# Designing a nanobody against a MoaD/ThiS family protein

The target was a MoaD/ThiS family protein from Rhodospirillales, a member of a group of small sulfur carriers with a ubiquitin-like fold.

Target sequence: MASATVKLYASLSDYLPPGTKANAVKVLLPSDEATVEAILAQFNVPMEQCHLVLLNGLFIAPSHRADCTVADGDTVAAWPPVAGG

Starting nanobody: QVQLQESGGGLVQAGGSLRLSCAASGTILRNHVEGWYRQAPGKERELVASIFFDGETYYADSVKGRFTISRDNAKNTVYLQMNSLKPEDTAVYYCAVLEVDTSGDFRAYEYWGQGTQVTVSS

The two are predicted to dock like this:
């Protein structure tokens, strides 16, 4: 079963399992066609809170997240809107 | 390090328009998003609009159809065109950048401007 690493930063880390190290969790890919959006949805993170999203260090625009597939060994990282203060 | 300077705020009657500018100096990393936030007295700062590295935009529901964010890369400047202004839009408006350095462990940096006052009278 293929897997990817998901990293959730700042307030998004609240959606990670307790005891998660380095803001990172490995997830099983549900299919060969799993998307960035589908992978993030496994954590129940509201999509509007996934403000800056990178796939393997490269930016993925909100409109493309449902079309961008995730492969075995990929890393998806997300940050929320800037909160200030 | 990035420095941000807002301008274009002021007093305007309801139904009027203003254009805010956010000039950036310094180097912005490739993986970034620029945005406008606002804070009314006694309220929390809220995201108003964003423009992403590739030019895609986002708007809060309260401003959709009235506000437009844009970027002039040659001037390193982001704009917020605010039309059909309402008294509820009265706030200090802040420009901000979130950027991520991916050269090692990912590190995020937040940069904020000093704010510009927008006051909409009835």
């Amino acid at each position: 079963m293929a897997s990817a690493t998901v990293k959730l930063y700042a307030s998004l880390s609240d959606y990670l399992p307790p005891g998660t190290k380095a803001n990172a969790v490995k997830v099983l890919l549900p299919s060969d066609e799993a998307t960035v959006e589908a992978i993030l949805a496994q954590f129940n993170v509201p999509m509007e809170q996934c403000h800056l999203v990178l796939l393997n260090g490269l930016f993925i625009a909100p409109s493309h997240r449902a079309d961008c597939t995730v492969a075995d060994g990929d890393t998806v990282a997300a940050w929320p809107p800037v909160a200030g203060g | 390090q990035v420095q941000l300077q807002e301008s274009g705020g002021g007093l305007v009657q309801a139904g009027g328009s203003l254009r805010l500018s956010c000039a950036a100096s310094g180097t912005i990393l490739r993986n970034h998003v620029e945005g406008w936030y606002r804070q009314a007295p006694g309220k929390e700062r809220e995201l108003v609009a964003s423009i992403f590295f590739d030019g895609e935009t986002y708007y809060a529901d309260s401003v959709k159809g009235r506000f437009t964010i844009s970027r002039d890369n040659a001037k390193n400047t982001v704009y917020l065109q605010m039309n059909s202004l309402k008294p509820e839009d009265t706030a200090v408006y802040y420009c901000a950048v979130l950027e991520v350095d991916t050269s090692g462990d990912f590190r995020a940096y937040e940069y904020w401007g000093q704010g510009t006052q927008v006051t909409v009278s009835s």

The site spanned target strands carrying His51, Leu52, Leu54 and Trp79, a loop containing Gly57 and Phe59, a helical stretch at Pro62 and Ser63, and the tail from Pro80 to Gly84. Much of this surface was nonpolar, with backbone groups available for hydrogen bonding. Residues are numbered sequentially along each chain, without an antibody numbering scheme.

All structures and outcomes here came from computational prediction, and none was measured in an experiment. Each step mutated the best design so far, called the parent, and was compared with it.

## Step 1. Leu98 to Glu

Leu98, in the binder's CDR3, lay against target Leu52 and Val82. When it was mutated to Glu, the predicted effect was negative.

Glu98 kept both neighbors and formed a hydrogen bond with target His51, while binder Phe106 lost contact with target Tyr9. The new bond probably did not repay the cost of burying a charge among nonpolar side chains. Leu98 was retained.

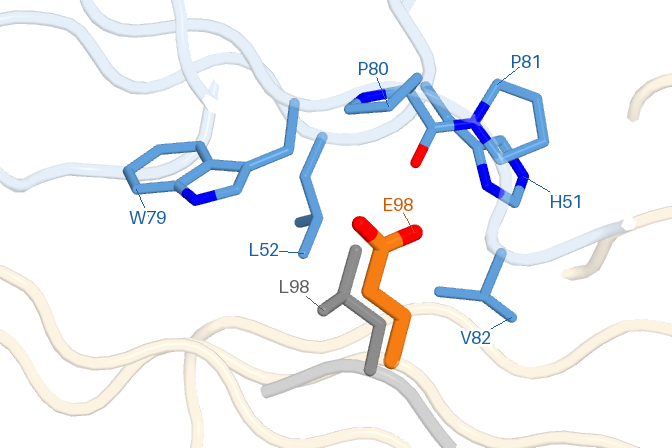
Binder Leu98 to Glu, with the old side chain in gray, the new one in orange and target residues, including His51, Leu52 and Val82, in blue. Dashes in these pictures mark polar contacts in a single prediction; the text counts only contacts that most of the models share.

## Step 2. Ser50 to His and Asp54 to Asn

Two CDR2 residues changed together: Ser50, hydrogen-bonded to target His51, became His, and Asp54, resting on target Phe59, became Asn. The variant was predicted to bind more weakly and was dropped.

It could not be placed reliably on the target, so its contacts were unknown. A histidine ring may have crowded target His51, but this step did not separate the two mutations.

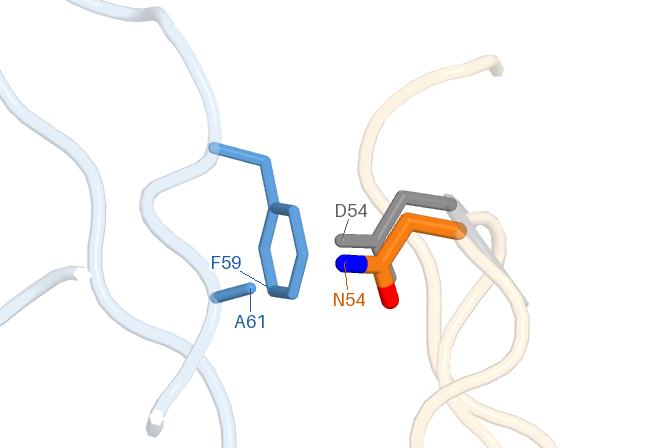
Binder Asp54 to Asn, shown with target Phe59 and Ala61.

## Step 3. Asn31 to Lys and Phe52 to Asn

Asn31 in CDR1 touched target Leu54 and hydrogen-bonded to the backbone of Gly57 and Phe59. Phe52 in CDR2 sat against target His51, Phe59 and Pro62. Mutating Asn31 to Lys and Phe52 to Asn had a strongly negative predicted effect.

No dependable binding geometry emerged. Lysine was probably too long to reproduce the backbone bonds, and asparagine too small and polar to replace an aromatic ring. Either could have been responsible, and neither was kept.

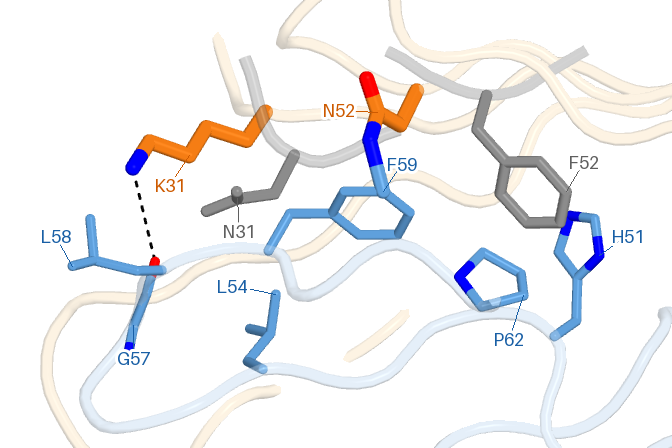
Binder Asn31 to Lys and Phe52 to Asn, with target His51, Leu54, Gly57, Phe59 and Pro62.

## Step 4. Thr102 to Leu

Thr102 in CDR3 only grazed target Leu54 and Gly57. With Leu in its place, the nanobody was predicted to bind much more weakly.

The modelled complex was too uncertain to show why. One possibility is that the longer side chain did not fit, or that the loop favored a residue branched close to the backbone, as threonine is. The parent stayed unchanged.

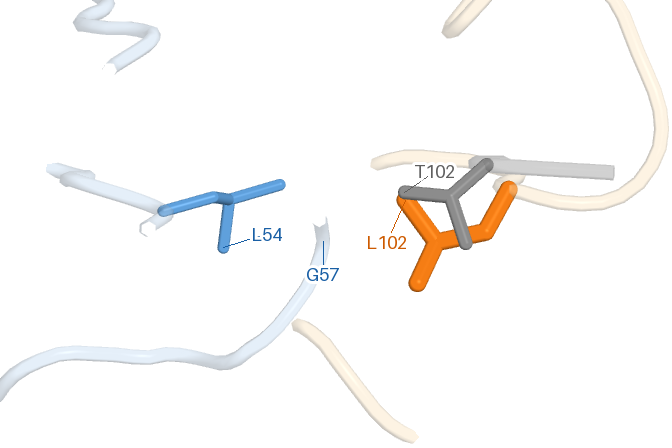
Binder Thr102 to Leu, beside target Leu54 and Gly57.

## Step 5. Asn31 to Leu and Glu110 to Trp

Binder Asn31, bonded to the backbone of target Gly57 and Phe59, was mutated to Leu, while Glu110 in CDR3, which touched target Val82, became Trp. The predicted effect of the pair was negative.

Leu31 contacted target Leu54 and Phe59 but made no hydrogen bonds. Trp110 spread over target Trp79, Pro80, Val82 and Ala83 and bonded to the backbone of Pro81. Binder Tyr37 moved its backbone bond from target Val82 to Pro81, and binder Leu98 lost contact with Val82. The extra nonpolar contact apparently failed to offset the lost bonds or the rearrangement along the tail, and both mutations were discarded.

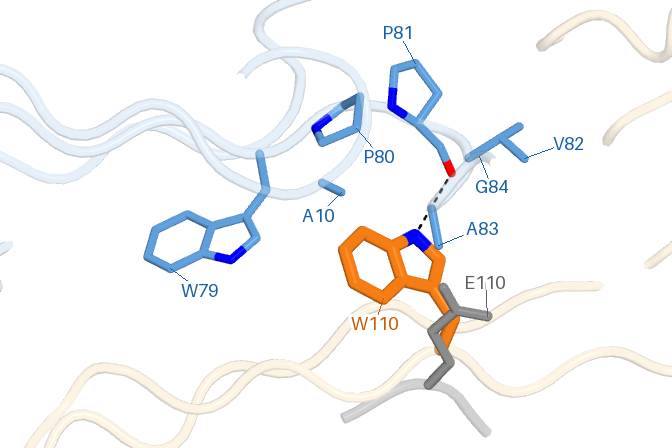
Binder Glu110 to Trp, with the target stretch from Trp79 to Gly84.

## Step 6. Phe52 to Tyr

Binder Phe52, whose ring met target His51, Phe59 and Pro62, was mutated to Tyr. This design was predicted to bind much more tightly and became the parent.

Tyr52 preserved those contacts and added a hydrogen bond to the backbone of target His51. In CDR3, Leu98 gained contact with target Trp79, and Thr102 and Phe106 with target Gly57. The hydroxyl probably anchored a ring that already fitted, and may have helped the rest of the interface settle.

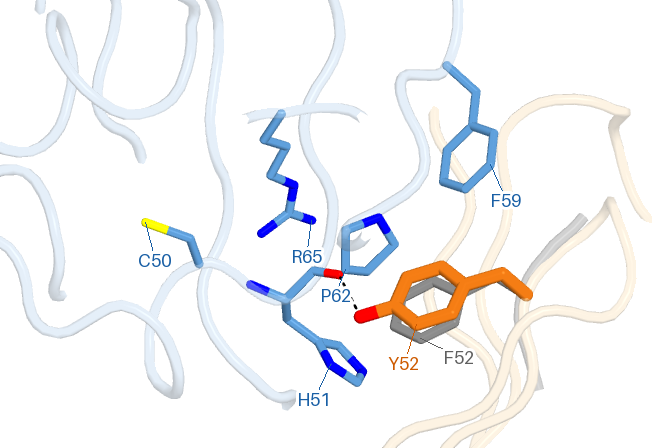
Binder Phe52 to Tyr, among target Cys50, His51, Phe59, Pro62 and Arg65.

## Step 7. Ser50 to Gly

In the new parent, binder Ser50 made only slight contact with target His51. Mutation to Gly gave a strongly negative predicted effect, so serine stayed.

Gly50 had no consistent partner on the target, and binder Leu98 lost its contact with target Trp79. These small changes hardly explained the size of the effect. Glycine may have loosened the strand leading into CDR2 or left a gap beneath the interface.

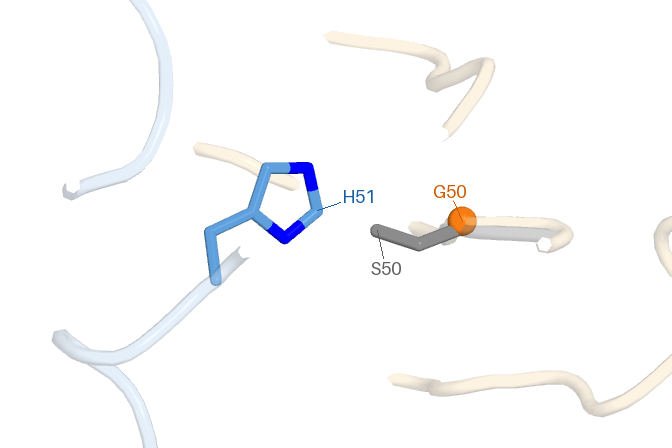
Binder Ser50 to Gly, next to target His51.

## Step 8. Phe106 to Tyr

Phe106 in CDR3 lay against target Tyr9, Gly57, Ala77 and Trp79. The predicted effect of mutating it to Tyr was positive, and Tyr106 joined Tyr52 in the parent.

The ring still met target Tyr9, Ala77 and Trp79, and the residue now hydrogen-bonded to the backbone of Gly57. As in step 6, the likely benefit was a polar anchor added without giving up aromatic packing.

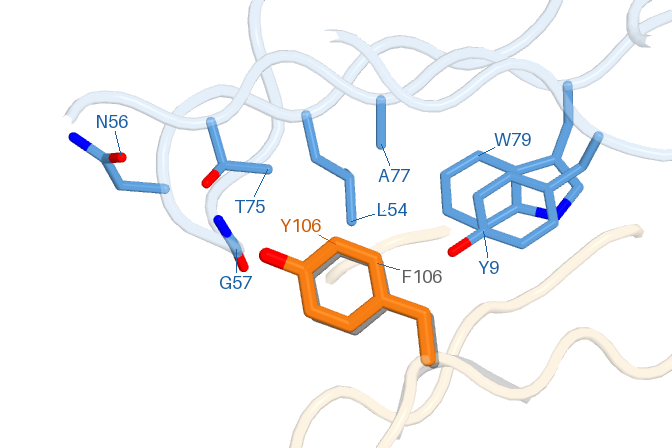
Binder Phe106 to Tyr, with target Tyr9, Leu54, Gly57, Ala77 and Trp79.

## Step 9. Asp54 to Asn

Binder Asp54, which rested on target Phe59, was mutated to Asn, this time alone. Predicted binding was essentially unchanged, and the parent kept Asp54.

Asn54 made the same contact, and binder Phe53 also reached target Phe59. The negative charge therefore seemed unimportant. This pointed to Ser50 to His as the likelier cause in step 2, although that step had a different parent.

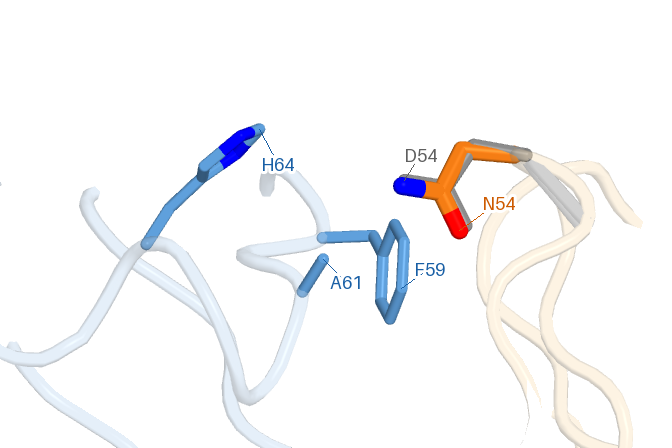
Binder Asp54 to Asn, near target Phe59, Ala61 and His64.

## Step 10. Asn31 to Tyr

Binder Asn31 still touched target Leu54 and bonded to the backbone of Gly57 and Phe59. A variant with Tyr there was predicted to bind much more weakly and was set aside.

Tyr31 leaned on target Leu58 and Phe59 without the backbone bonds. CDR3 contacts also shifted: Leu98, Val100 and Thr102 lost target Trp79, Leu54 and Gly57, respectively, though new contacts formed elsewhere. Together with the Lys and Leu variants, this suggested that the target loop needed a compact amide able to pair with its backbone.

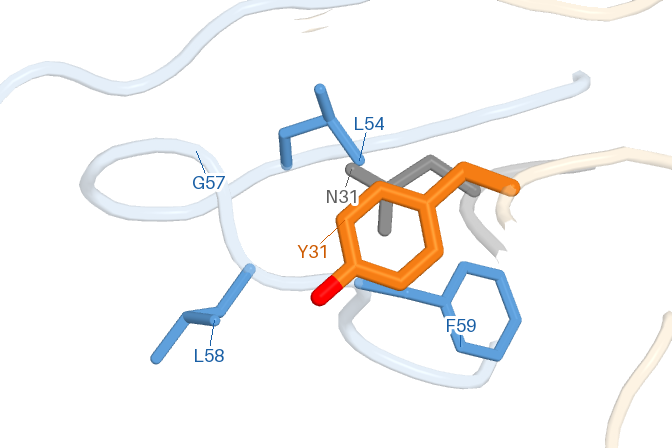
Binder Asn31 to Tyr, with target Leu54, Gly57, Leu58 and Phe59.

## Step 11. Tyr52 to His and Glu110 to Tyr

Binder Tyr52, which bonded to the backbone of target His51 and touched His51, Phe59 and Pro62, became His. Binder Glu110, next to target Val82, became Tyr. Together they had a negative predicted effect and were not carried forward.

His52 still reached target Phe59 and Pro62 but lost His51 entirely. Tyr110 touched target Val82 and Ala83 and bonded to the backbone of Pro80, while binder Leu98 lost target Trp79 and Val82. Losing the Tyr52 anchor was a plausible cause. So was the aromatic residue at 110, which, as in step 5, coincided with Leu98 parting from Val82.

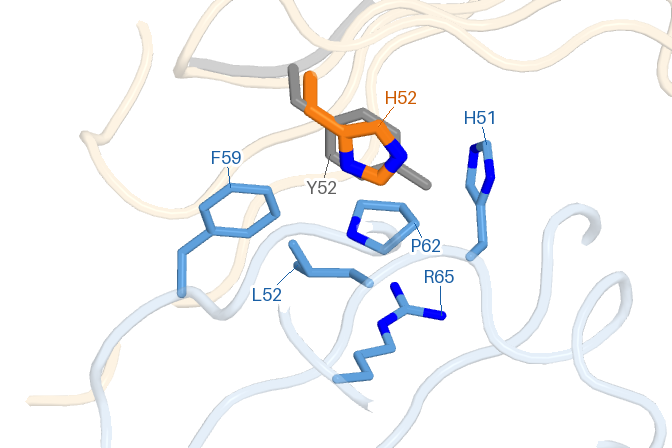
Binder Tyr52 to His, with target His51, Leu52, Phe59, Pro62 and Arg65.

## Step 12. Glu56 to Trp

Glu56 in CDR2 contacted target Pro62 and Ser63, hydrogen-bonding to both the backbone and the side chain of the serine. When it became Trp, the predicted effect was strongly negative.

Trp56 touched the same residues but formed no hydrogen bonds. A carboxylate is well suited to accepting bonds from a backbone NH and a hydroxyl near the start of a helix, and the indole's inability to do so probably explained the loss. Glu56 remained.

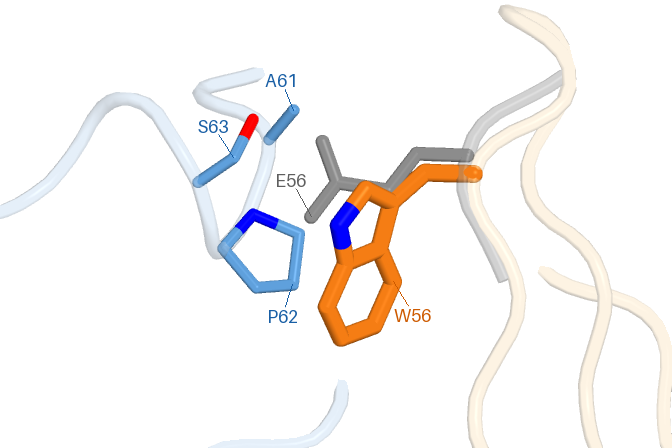
Binder Glu56 to Trp, beside target Ala61, Pro62 and Ser63.

## Step 13. Leu98 to Thr

Binder Leu98, by now nestled among target Leu52, Trp79 and Val82, was mutated to Thr. The resulting nanobody was predicted to bind much more weakly and was dropped.

Thr98 only brushed target Leu52 and Val82 and no longer reached Trp79. The shorter, more polar side chain probably left this hydrophobic space underfilled.

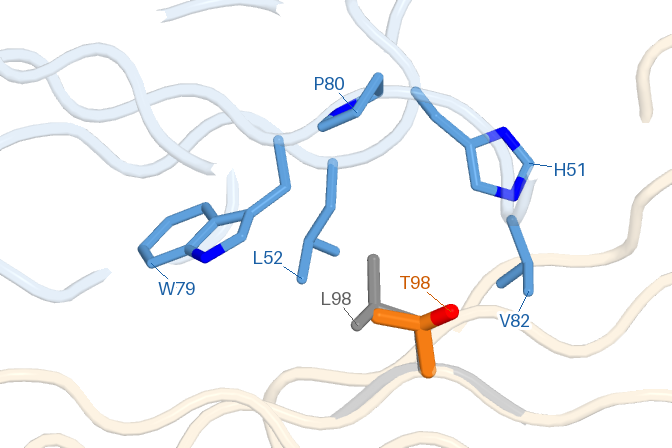
Binder Leu98 to Thr, with target His51, Leu52, Trp79, Pro80 and Val82.

## Step 14. Leu98 to Tyr

The same binder leucine, in contact with target Leu52, Trp79 and Val82, was next mutated to Tyr. The predicted effect was large and negative, and Leu98 stayed.

The variant had no trustworthy placement from which to read contacts. Tyrosine may have been too bulky, or its hydroxyl hard to bury. Taken together, Glu, Thr and Tyr suggested a need for a nonpolar side chain of about leucine's size.

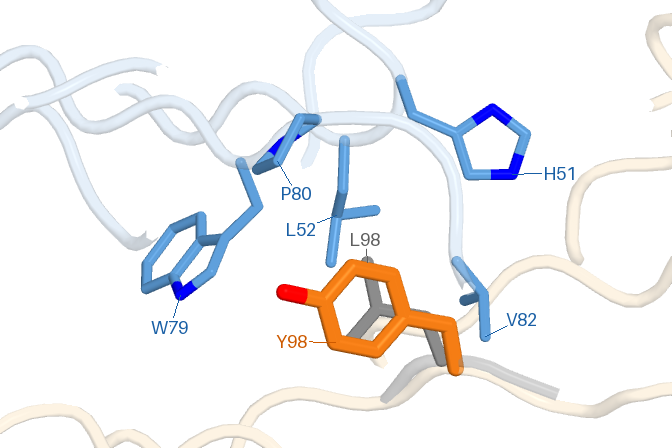
Binder Leu98 to Tyr, with target His51, Leu52, Trp79, Pro80 and Val82.

## Step 15. Phe53 to Pro and Thr102 to Val

Phe53 in CDR2, which had no lasting contact with the target, became Pro, and Thr102 in CDR3, which touched target Gly57, became Val. The double mutant was predicted to bind more tightly and became the parent.

Pro53 rested on target Phe59, Val102 kept the Gly57 contact, and binder Tyr106 gained target Leu54. Proline may have stiffened CDR2 in a useful shape. Valine, unlike the leucine of step 4, preserved threonine's size and branching while removing its hydroxyl. Neither mutation was tested alone, so the gain belonged to the pair.

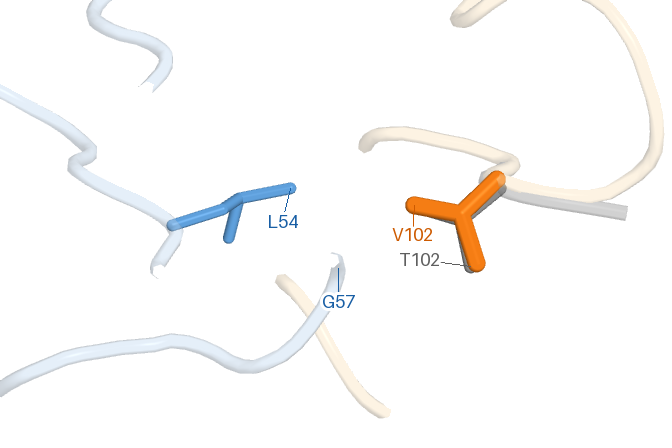
Binder Thr102 to Val, beside target Leu54 and Gly57.

## Step 16. Arg30 to Ile

Arg30 in CDR1 made glancing contact with target Leu58. Its mutation to Ile had a neutral predicted effect and was not adopted.

Ile30 made similarly faint contact with target Phe59. The position probably lay too far out on the rim for either side chain to contribute much.

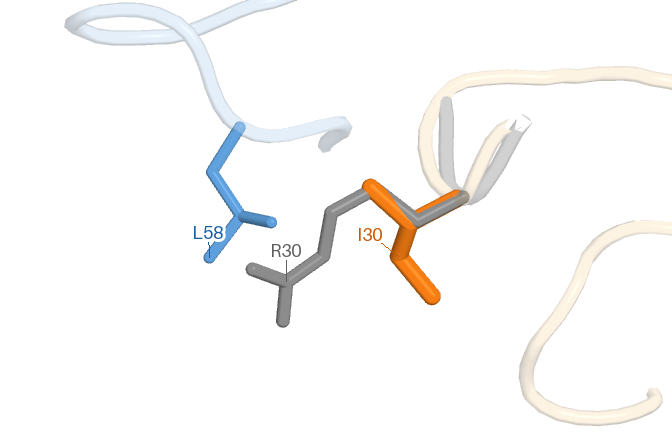
Binder Arg30 to Ile, near target Leu58.

## Step 17. Asp54 to Asn and Asp105 to Gly

Binder Asp54, against target Phe59, was mutated to Asn, and Asp105 in CDR3, which had no regular target partner, to Gly. The variant was predicted to bind about as tightly as the parent, which was retained.

Asn54 stayed on target Phe59, and Gly105 lightly touched target Tyr9. Binder Tyr106 lost its bond to target Gly57, while binder Glu56 and Trp112 lost contact with target Ala61 and Ala83, respectively. The contacts did not explain why these losses were tolerated, which cautioned against treating the Tyr106 bond as essential.

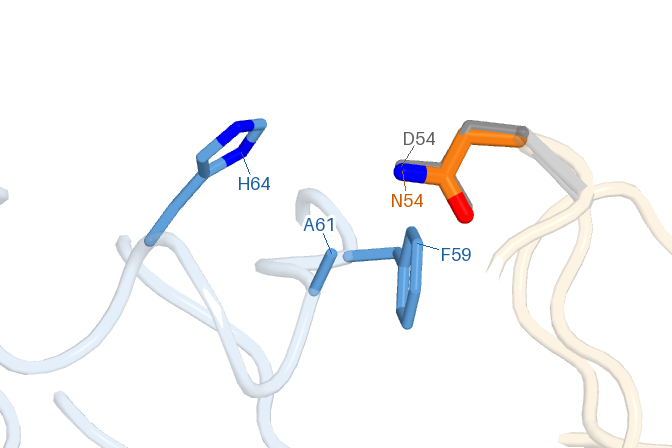
Binder Asp54 to Asn, with target Phe59, Ala61 and His64.

## The final design

The best design came from step 15 and carried Phe52 to Tyr, Phe53 to Pro, Thr102 to Val and Phe106 to Tyr. It was predicted to bind much more tightly than the starting nanobody, and its interface was modelled with confidence.

Final sequence: QVQLQESGGGLVQAGGSLRLSCAASGTILRNHVEGWYRQAPGKERELVASIYPDGETYYADSVKGRFTISRDNAKNTVYLQMNSLKPEDTAVYYCAVLEVDVSGDYRAYEYWGQGTQVTVSS

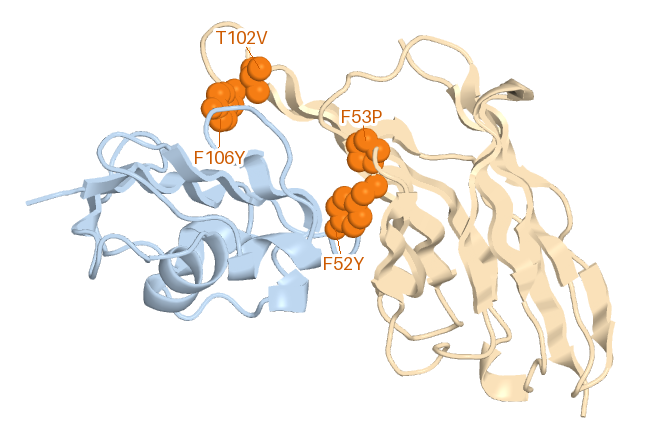
The final complex, with the target in pale blue, the binder in pale orange and the side chains that differ from the start as orange spheres.

## What this target wants from a binder

The predictions favored a closely fitted nonpolar center. Binder Leu98, Val100 and Ala108 together covered target Leu52, Leu54, Trp79 and Val82, and leucine outperformed the charged, smaller and larger residues tried at 98. Framework residues Tyr37, Leu47 and Trp112 held the target's tail, although no mutation tested them.

Around that center, the predictions favored side chains that hydrogen-bonded to the target's backbone: Asn31 to Gly57 and Phe59, Glu56 to Ser63, Tyr52 to His51 and, less decisively, Tyr106 to Gly57. The clearest gain came from adding a hydroxyl to a ring that already fitted. Serine was preferred at binder position 50, and Pro53 and Val102 were favored as a pair, while positions 30, 54 and 105 tolerated the mutations tried.

The predictions argued against trading the bonds of binder Asn31 or Glu56 for bulk, and against glycine at 50 or leucine at 102. Aromatic residues at 110 also appeared only in designs predicted to bind more weakly, though always alongside another mutation.